# Mutating a minibinder against a Pseudomonas DUF3509 protein

The target was a DUF3509 domain-containing protein from Pseudomonas.

Target sequence: MNLLLKSLTRTFQGIYNVNTERQPDRLTIVCEDLDGNVIAVRVFSDGQLRNRLLVMQVMLDLERSLLRARESLCSQSKPAPDNPCA

Starting binder: NIPLSEEDMDKVIFIVYVFAKLIIRHGGGPPSEEEILEAIEEIIKDLGPETVKKVLEAAKILFKIYLENNGYDYAKYEIFFKYLEKVLASQ

Here is the predicted structure of the unmutated complex.
């Protein structure tokens, strides 16, 4: 898990902050933009954490969600035409 | 039938994870050679070349399973491990 989180954090360095919260029965991953807006959340039960393939699949799905959110942000730039998203 | 320790399995998962991220970023298209080599650099930097050599065959097996479970053609992506093996051989 720590290696996967490290790699995810590196991938989005400067774009998103990746935070984790460990509780007795679960692990929560919270991804925020630099303004503090929550972009994505994933929760693993202890049963799920024992399944390494499932954990990997959920982490890959999380990356997919973060990529889509970044794309959506660029598309939302509609105001003045003198400063396009690029 | 996997004779690896829990720590070794974590290394195997990491290798497959890094390569699977490349596939996702490209939406099913092939990544560039530069992007493949950057991923390999990450793997070797985080694990060390001796650890990667130790778990290499298990990582190939798990990567094949990952590709099959997600409907990807192994023949398209086996080149990732060909590059990794070349880089390891130059160490």
């Amino acid at each position: 898990m720590n290696l996967l989180l490290k790699s995810l954090t590196r991938t989005f360095q400067g774009i998103y902050n990746v935070n984790t919260e460990r509780q007795p029965d679960r692990l929560t991953i919270v991804c925020e933009d630099l303004d503090g807006n929550v972009i994505a959340v994933r929760v693993f039960s202890d049963g799920q954490l024992r399944n390494r393939l499932l954990v990997m699949q959920v982490m890959l799905d999380l990356e997919r969600s973060l990529l889509r959110a970044r794309e959506s942000l660029c598309s939302q730039s509609k105001p003045a035409p003198d400063n396009p998203c690029a | 039938n996997i004779p690896l320790s829990e720590e070794d399995m974590d290394k195997v998962i990491f290798i497959v994870y890094v390569f699977a991220k490349l596939i996702i970023r490209h939406g099913g298209g092939p990544p560039s050679e530069e992007e493949i080599l950057e991923a390999i650099e990450e793997i070797i930097k985080d694990l060390g070349p001796e650890t990667v050599k130790k778990v290499l065959e298990a990582a190939k097996i798990l990567f094949k399973i990952y590709l099959e479970n997600n409907g990807y053609d192994y023949a398209k992506y086996e080149i990732f491990f060909k590059y990794l093996e070349k880089v390891l051989a130059s160490q």

Every verdict on binding came from a predicted interface, with structures and outcomes alike computed rather than measured.

## p.Leu62Val

The first mutation shortened Leu62, in helix 3 of the binder, which rested against target Leu53. In silico, the variant performed about as well as the starting design, which remained the parent.

Val62 only grazed Leu53, while binder Ile13 gained a contact with that residue. The new packing may have offset what the shorter side chain gave up.

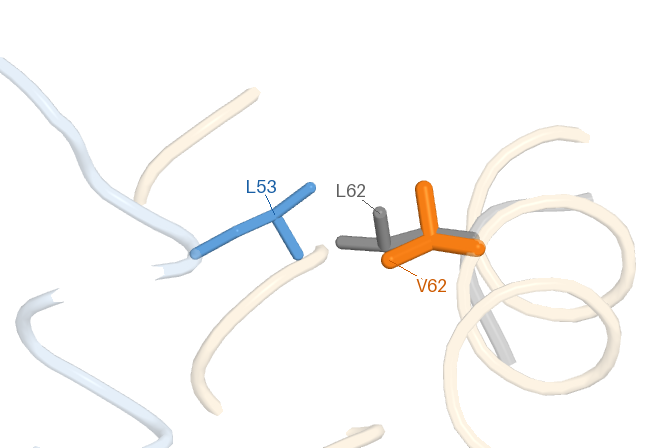
Binder mutation p.Leu62Val, with the old side chain in gray, the new one in orange and target Leu53 in blue. Each close-up shows one of several predicted models, with close polar atoms joined by dashes; a bond that most other predictions lack is treated as absent in the text.

## p.Lys11Tyr

Lys11, in binder helix 1, made only glancing contact with target Leu3. The variant with tyrosine there outperformed the parent in silico and became the new parent.

Tyr11 packed against Leu3, probably because an aromatic ring offers leucine a broader nonpolar surface than a flexible, charged lysine does. Elsewhere, the backbone of binder Glu6 gained a hydrogen bond to target Arg52, and binder Tyr66 lost contact with target Met56.

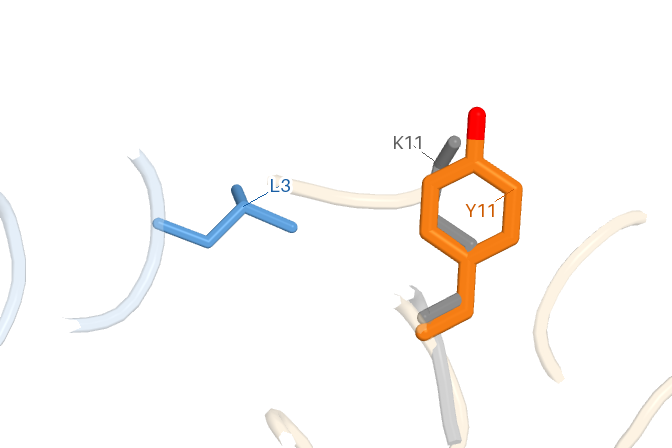
Binder mutation p.Lys11Tyr beside target Leu3.

## p.Lys21Asp

Aspartate replaced Lys21 of binder helix 1, which hydrogen-bonded to target Thr11 and to both the side chain and backbone of target Ser7, and lay against target Glu63. By the model, this variant was less likely to bind, and it was dropped.

Asp21 still touched Glu63, but lost the hydrogen bonds and brought two negative charges together. Both effects probably hurt, despite a new hydrogen bond from binder Tyr66 to target Arg64.

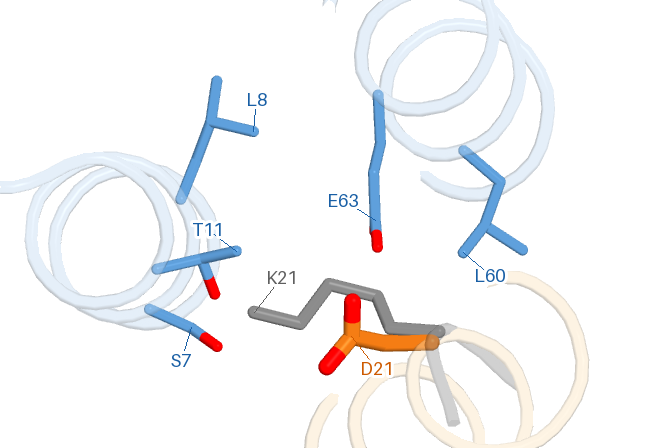
Binder mutation p.Lys21Asp among target Ser7, Leu8, Thr11, Leu60 and Glu63.

## p.Arg25Phe

Arg25, a turn further along binder helix 1, only brushed target Leu67. Changing it to phenylalanine was predicted to stabilize the complex, and the mutation joined p.Lys11Tyr in the parent.

Phe25 nestled against target Thr11, Phe12 and Leu67, a largely nonpolar patch that likely suited a ring better than a charged group. Nearby, target Glu63 gained a salt bridge with binder Lys21, plus packing and a hydrogen bond with binder Tyr17. Part of the benefit may have come through these neighbors.

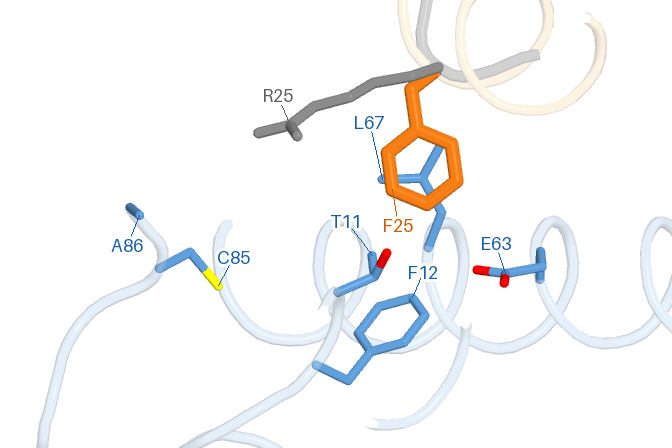
Binder mutation p.Arg25Phe with target residues including Thr11, Phe12, Glu63 and Leu67.

## p.Asn69Lys

Asn69, in binder helix 3, had no lasting contact with the target. Substituting lysine left predicted binding essentially unchanged, so the parent was kept. Lys69 found no steady partner either, which probably explains why the added charge mattered little.

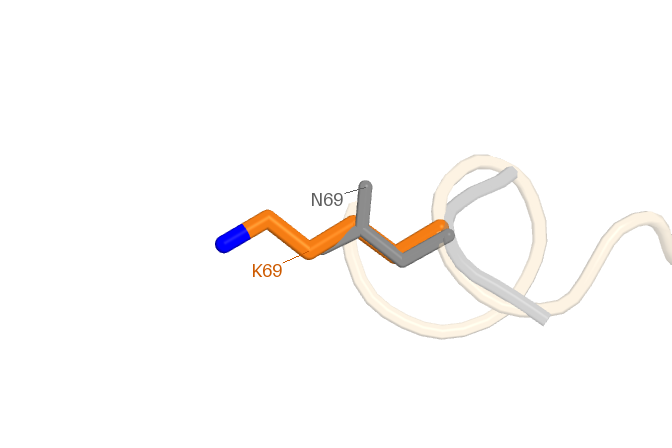
Binder mutation p.Asn69Lys, with no target residue near enough to draw.

## p.Glu6Asp

In binder helix 1, Glu6 met target Arg52 through packing, a salt bridge and a backbone hydrogen bond. The aspartate variant roughly matched the parent in silico and was not adopted. Asp6 preserved all these interactions, suggesting that the flexible arginine could accommodate a shorter acid.

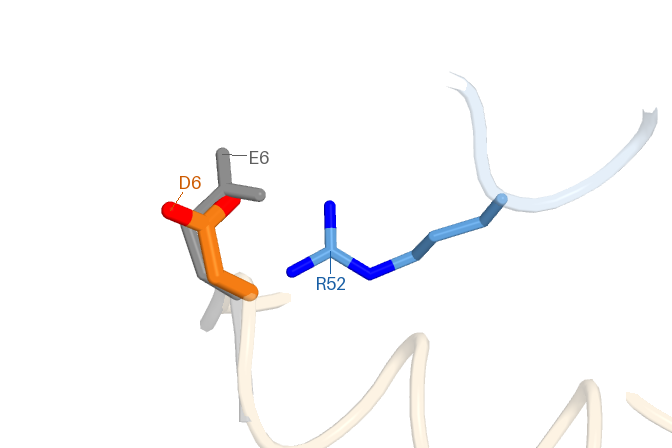
Binder mutation p.Glu6Asp beside target Arg52.

## p.Ser5Thr

Threonine replaced Ser5, a binder loop residue without a consistent target contact. The variant was about as likely to bind as the parent, by the model, and serine stayed. Thr5 also failed to engage the target, so its extra methyl group apparently had nothing there to pack against.

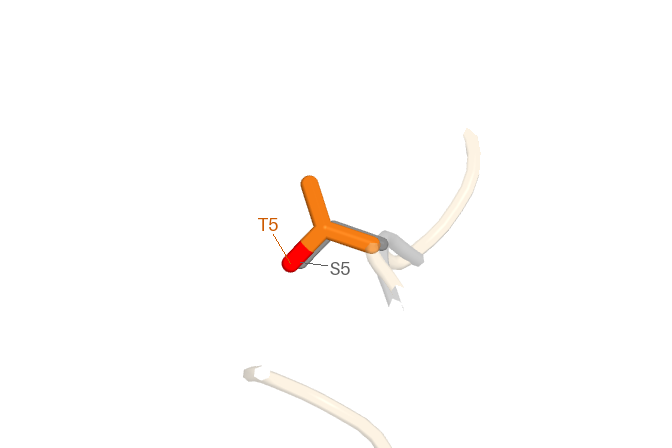
Binder mutation p.Ser5Thr, with no target residue within drawing range.

## p.Glu6Pro

This mutation put proline in place of binder Glu6, the helix 1 acid paired with target Arg52. It was predicted neither to stabilize nor to destabilize the complex appreciably, and the parent stood.

Pro6 kept the backbone hydrogen bond but lost the packing and salt bridge. The glutamate side chain thus seemed dispensable, perhaps because binder Asp10 also paired with Arg52.

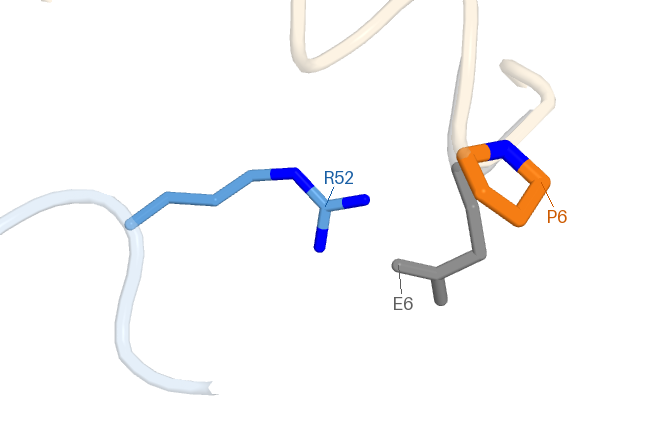
Binder mutation p.Glu6Pro beside target Arg52.

## p.Glu42Trp

Glu42, in binder helix 2, hydrogen-bonded to target Ser7 and lay along target Arg10 in a salt bridge. With tryptophan there, the variant performed on a par with the parent in silico and was set aside.

Trp42 retained only the packing against Arg10. Its broad ring may have compensated for the lost polar contacts, or binder Asp46 may have been partner enough for the arginine.

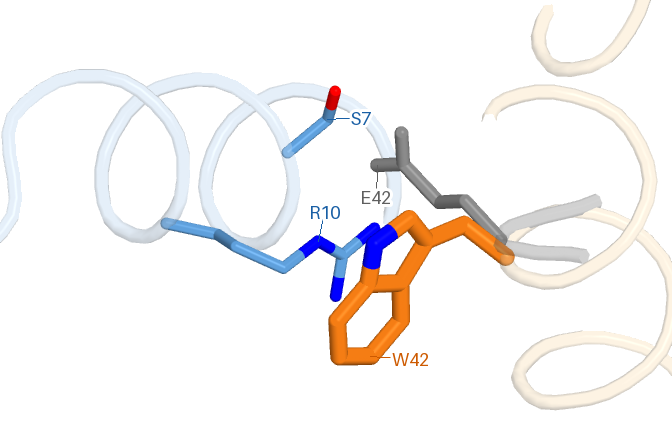
Binder mutation p.Glu42Trp with target Ser7 and Arg10.

## p.Lys21His

Histidine replaced binder Lys21, which by now combined hydrogen bonds to target Ser7 and Thr11 with a salt bridge to target Glu63. The variant underperformed the parent in silico by a wide margin and was discarded.

His21 touched Thr11 and Glu63 and hydrogen-bonded to the latter, but lysine's polar network was gone. Binder Tyr17 also lost its hold on Glu63, and binder Glu6 its packing against target Arg52. A shorter, mostly neutral ring probably could not bridge the site, and the disturbance to Tyr17 may have deepened the loss.

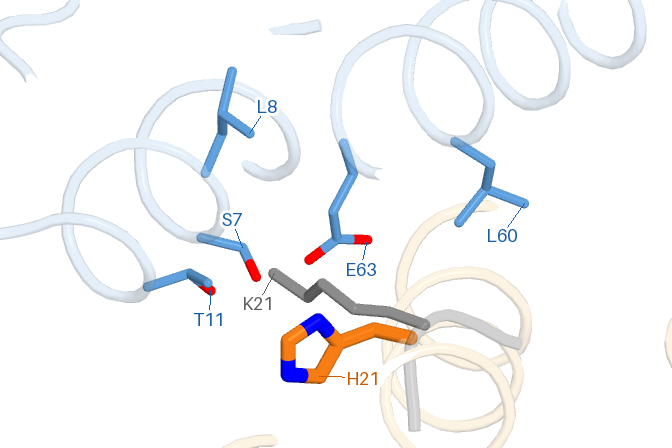
Binder mutation p.Lys21His among target Ser7, Leu8, Thr11, Leu60 and Glu63.

## p.Phe14Leu

Phe14, in binder helix 1, sat against target Leu3 and Leu4. Exchanging it for leucine made little difference to predicted binding, and the parent kept phenylalanine. Leu14 packed only against Leu3, so a smaller hydrophobic side chain appeared sufficient.

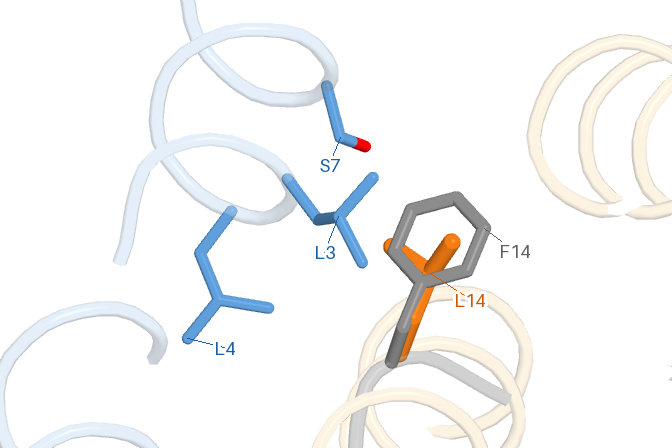
Binder mutation p.Phe14Leu with target Leu3, Leu4 and Ser7.

## p.Tyr72Met

Tyr72, in a binder loop, skimmed target Arg64. The methionine variant came out about level with the parent in silico and was not carried forward.

Met72 made no persistent target contact, and binder Glu6 lost its packing against target Arg52. Neither of the lost contacts seemed to contribute much.

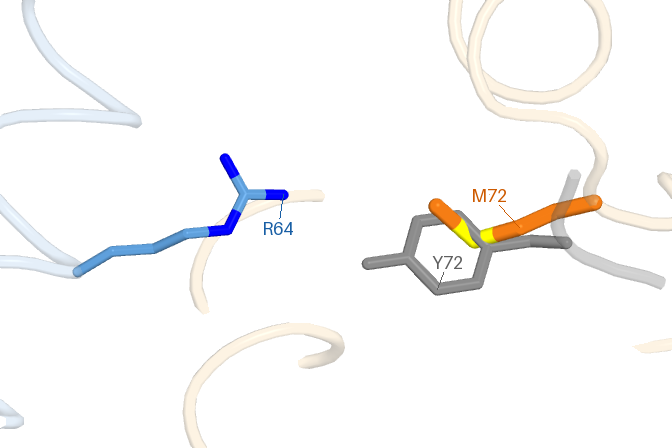
Binder mutation p.Tyr72Met near target Arg64.

## p.Lys21Leu

Leucine was substituted for binder Lys21, the helix 1 residue linking target Ser7, Thr11 and Glu63. The mutation was predicted to destabilize the complex, so lysine stayed.

Leu21 packed against target Leu60 and Glu63, but its side chain could form neither hydrogen bonds nor a salt bridge. Binder Glu42 also lost its hydrogen bond to Ser7. Nonpolar contact was apparently a poor trade for satisfying these polar groups.

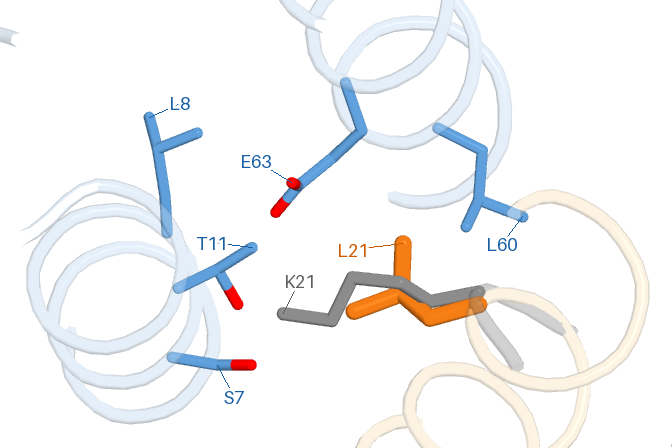
Binder mutation p.Lys21Leu among target Ser7, Leu8, Thr11, Leu60 and Glu63.

## p.Ala20Tyr

Ala20, in binder helix 1, tucked its methyl group against target Leu60. Tyrosine there made the design less likely to bind, by the model, and the parent was retained.

Tyr20 still contacted Leu60, and binder Tyr66 gained packing with target Met56 and a hydrogen bond to target Gln57. However, binder Phe25 lost contact with target Phe12. The bulky ring may have shifted the way the helices fitted together.

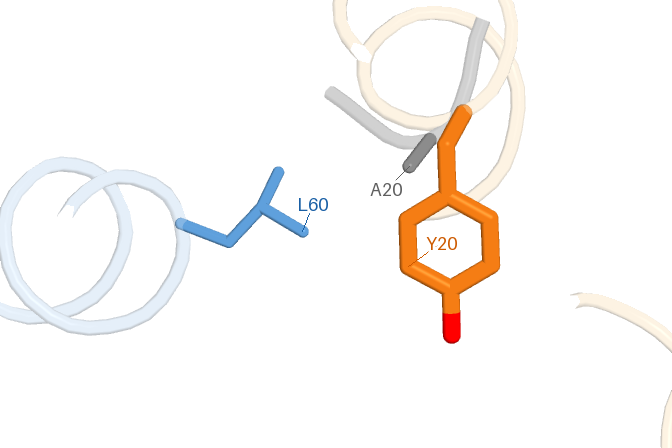
Binder mutation p.Ala20Tyr beside target Leu60.

## p.Ile13Glu

Glutamate replaced Ile13 of binder helix 1, which fitted among target Leu4, Arg52 and Met56. This variant underperformed in silico and was left behind.

Glu13 kept the Leu4 contact and formed a salt bridge with Arg52, but stopped packing against Arg52 and Met56. Binder Glu6 also lost its packing with Arg52, while binder Ile65, Tyr66 and Asn70 gained contacts with target Leu53, Met56 and Gln57, respectively. The cost of placing a charge in largely hydrophobic surroundings probably outweighed these gains.

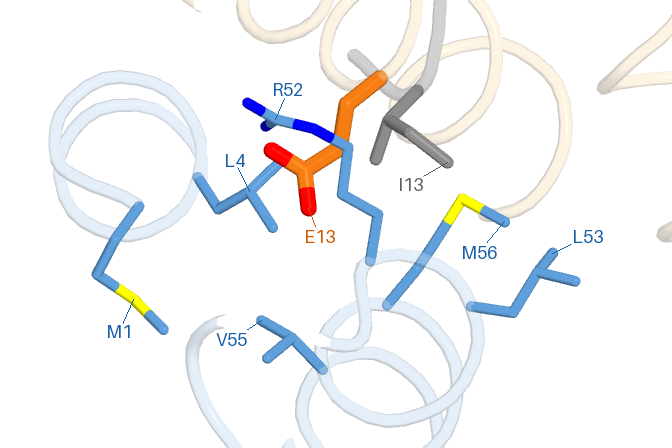
Binder mutation p.Ile13Glu with target residues including Leu4, Arg52, Leu53 and Met56.

## p.Lys21Arg

Arginine took the place of binder Lys21, the helix 1 partner of target Ser7, Thr11 and Glu63. By the model, the variant was about as likely to bind as the parent, which was kept.

Arg21 packed against all three residues and preserved the side-chain hydrogen bonds and salt bridge. The bond to the Ser7 backbone was lost, as was the packing of binder Tyr17 against Ser7. Set beside aspartate, histidine and leucine, this result suggested that the site needed a long, positively charged hydrogen-bond donor.

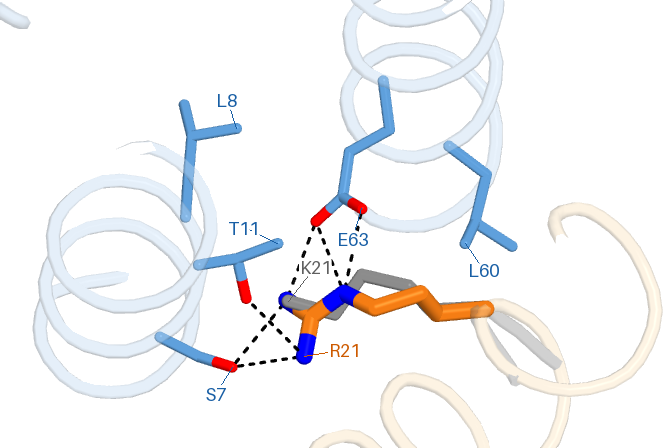
Binder mutation p.Lys21Arg among target Ser7, Leu8, Thr11, Leu60 and Glu63.

## The resulting design

The best design carried p.Lys11Tyr and p.Arg25Phe. It far outperformed the starting binder in silico, and its interface was predicted with confidence.

Final binder: NIPLSEEDMDYVIFIVYVFAKLIIFHGGGPPSEEEILEAIEEIIKDLGPETVKKVLEAAKILFKIYLENNGYDYAKYEIFFKYLEKVLASQ

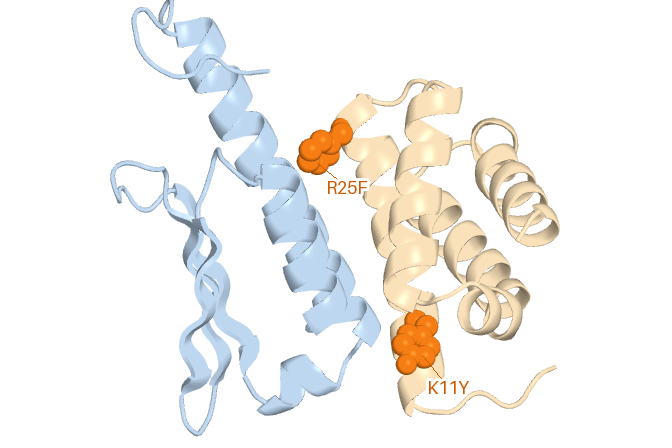
The whole final complex, with the target in pale blue, the binder in pale orange and the side chains changed by p.Lys11Tyr and p.Arg25Phe as orange spheres.

## What this target wants from a binder

The predictions favored an interface carried mainly by binder helix 1. Its Ile13, Val16, Tyr17, Ala20 and Ile24 covered a hydrophobic surface around target Leu4, Met56 and Leu60. Aromatic rings helped on either side, with binder Tyr11 against target Leu3 and binder Phe25 against target Thr11, Phe12 and Leu67. Within this face, the model preferred lysine or arginine at binder position 21 to connect target Ser7, Thr11 and Glu63.

Around the core, binder Glu6 and Asp10 paired with target Arg52, and binder Glu42 and Asp46 with target Arg10, although either glutamate could be replaced individually at little predicted cost. Binder positions 14 and 62 tolerated smaller hydrophobic residues, while the mutations at 5, 69 and 72 brought no clear gain.

The predictions argued against an acidic or neutral replacement for binder Lys21, a bulky ring at binder Ala20 and a negative charge at binder Ile13, even when such mutations created new contacts.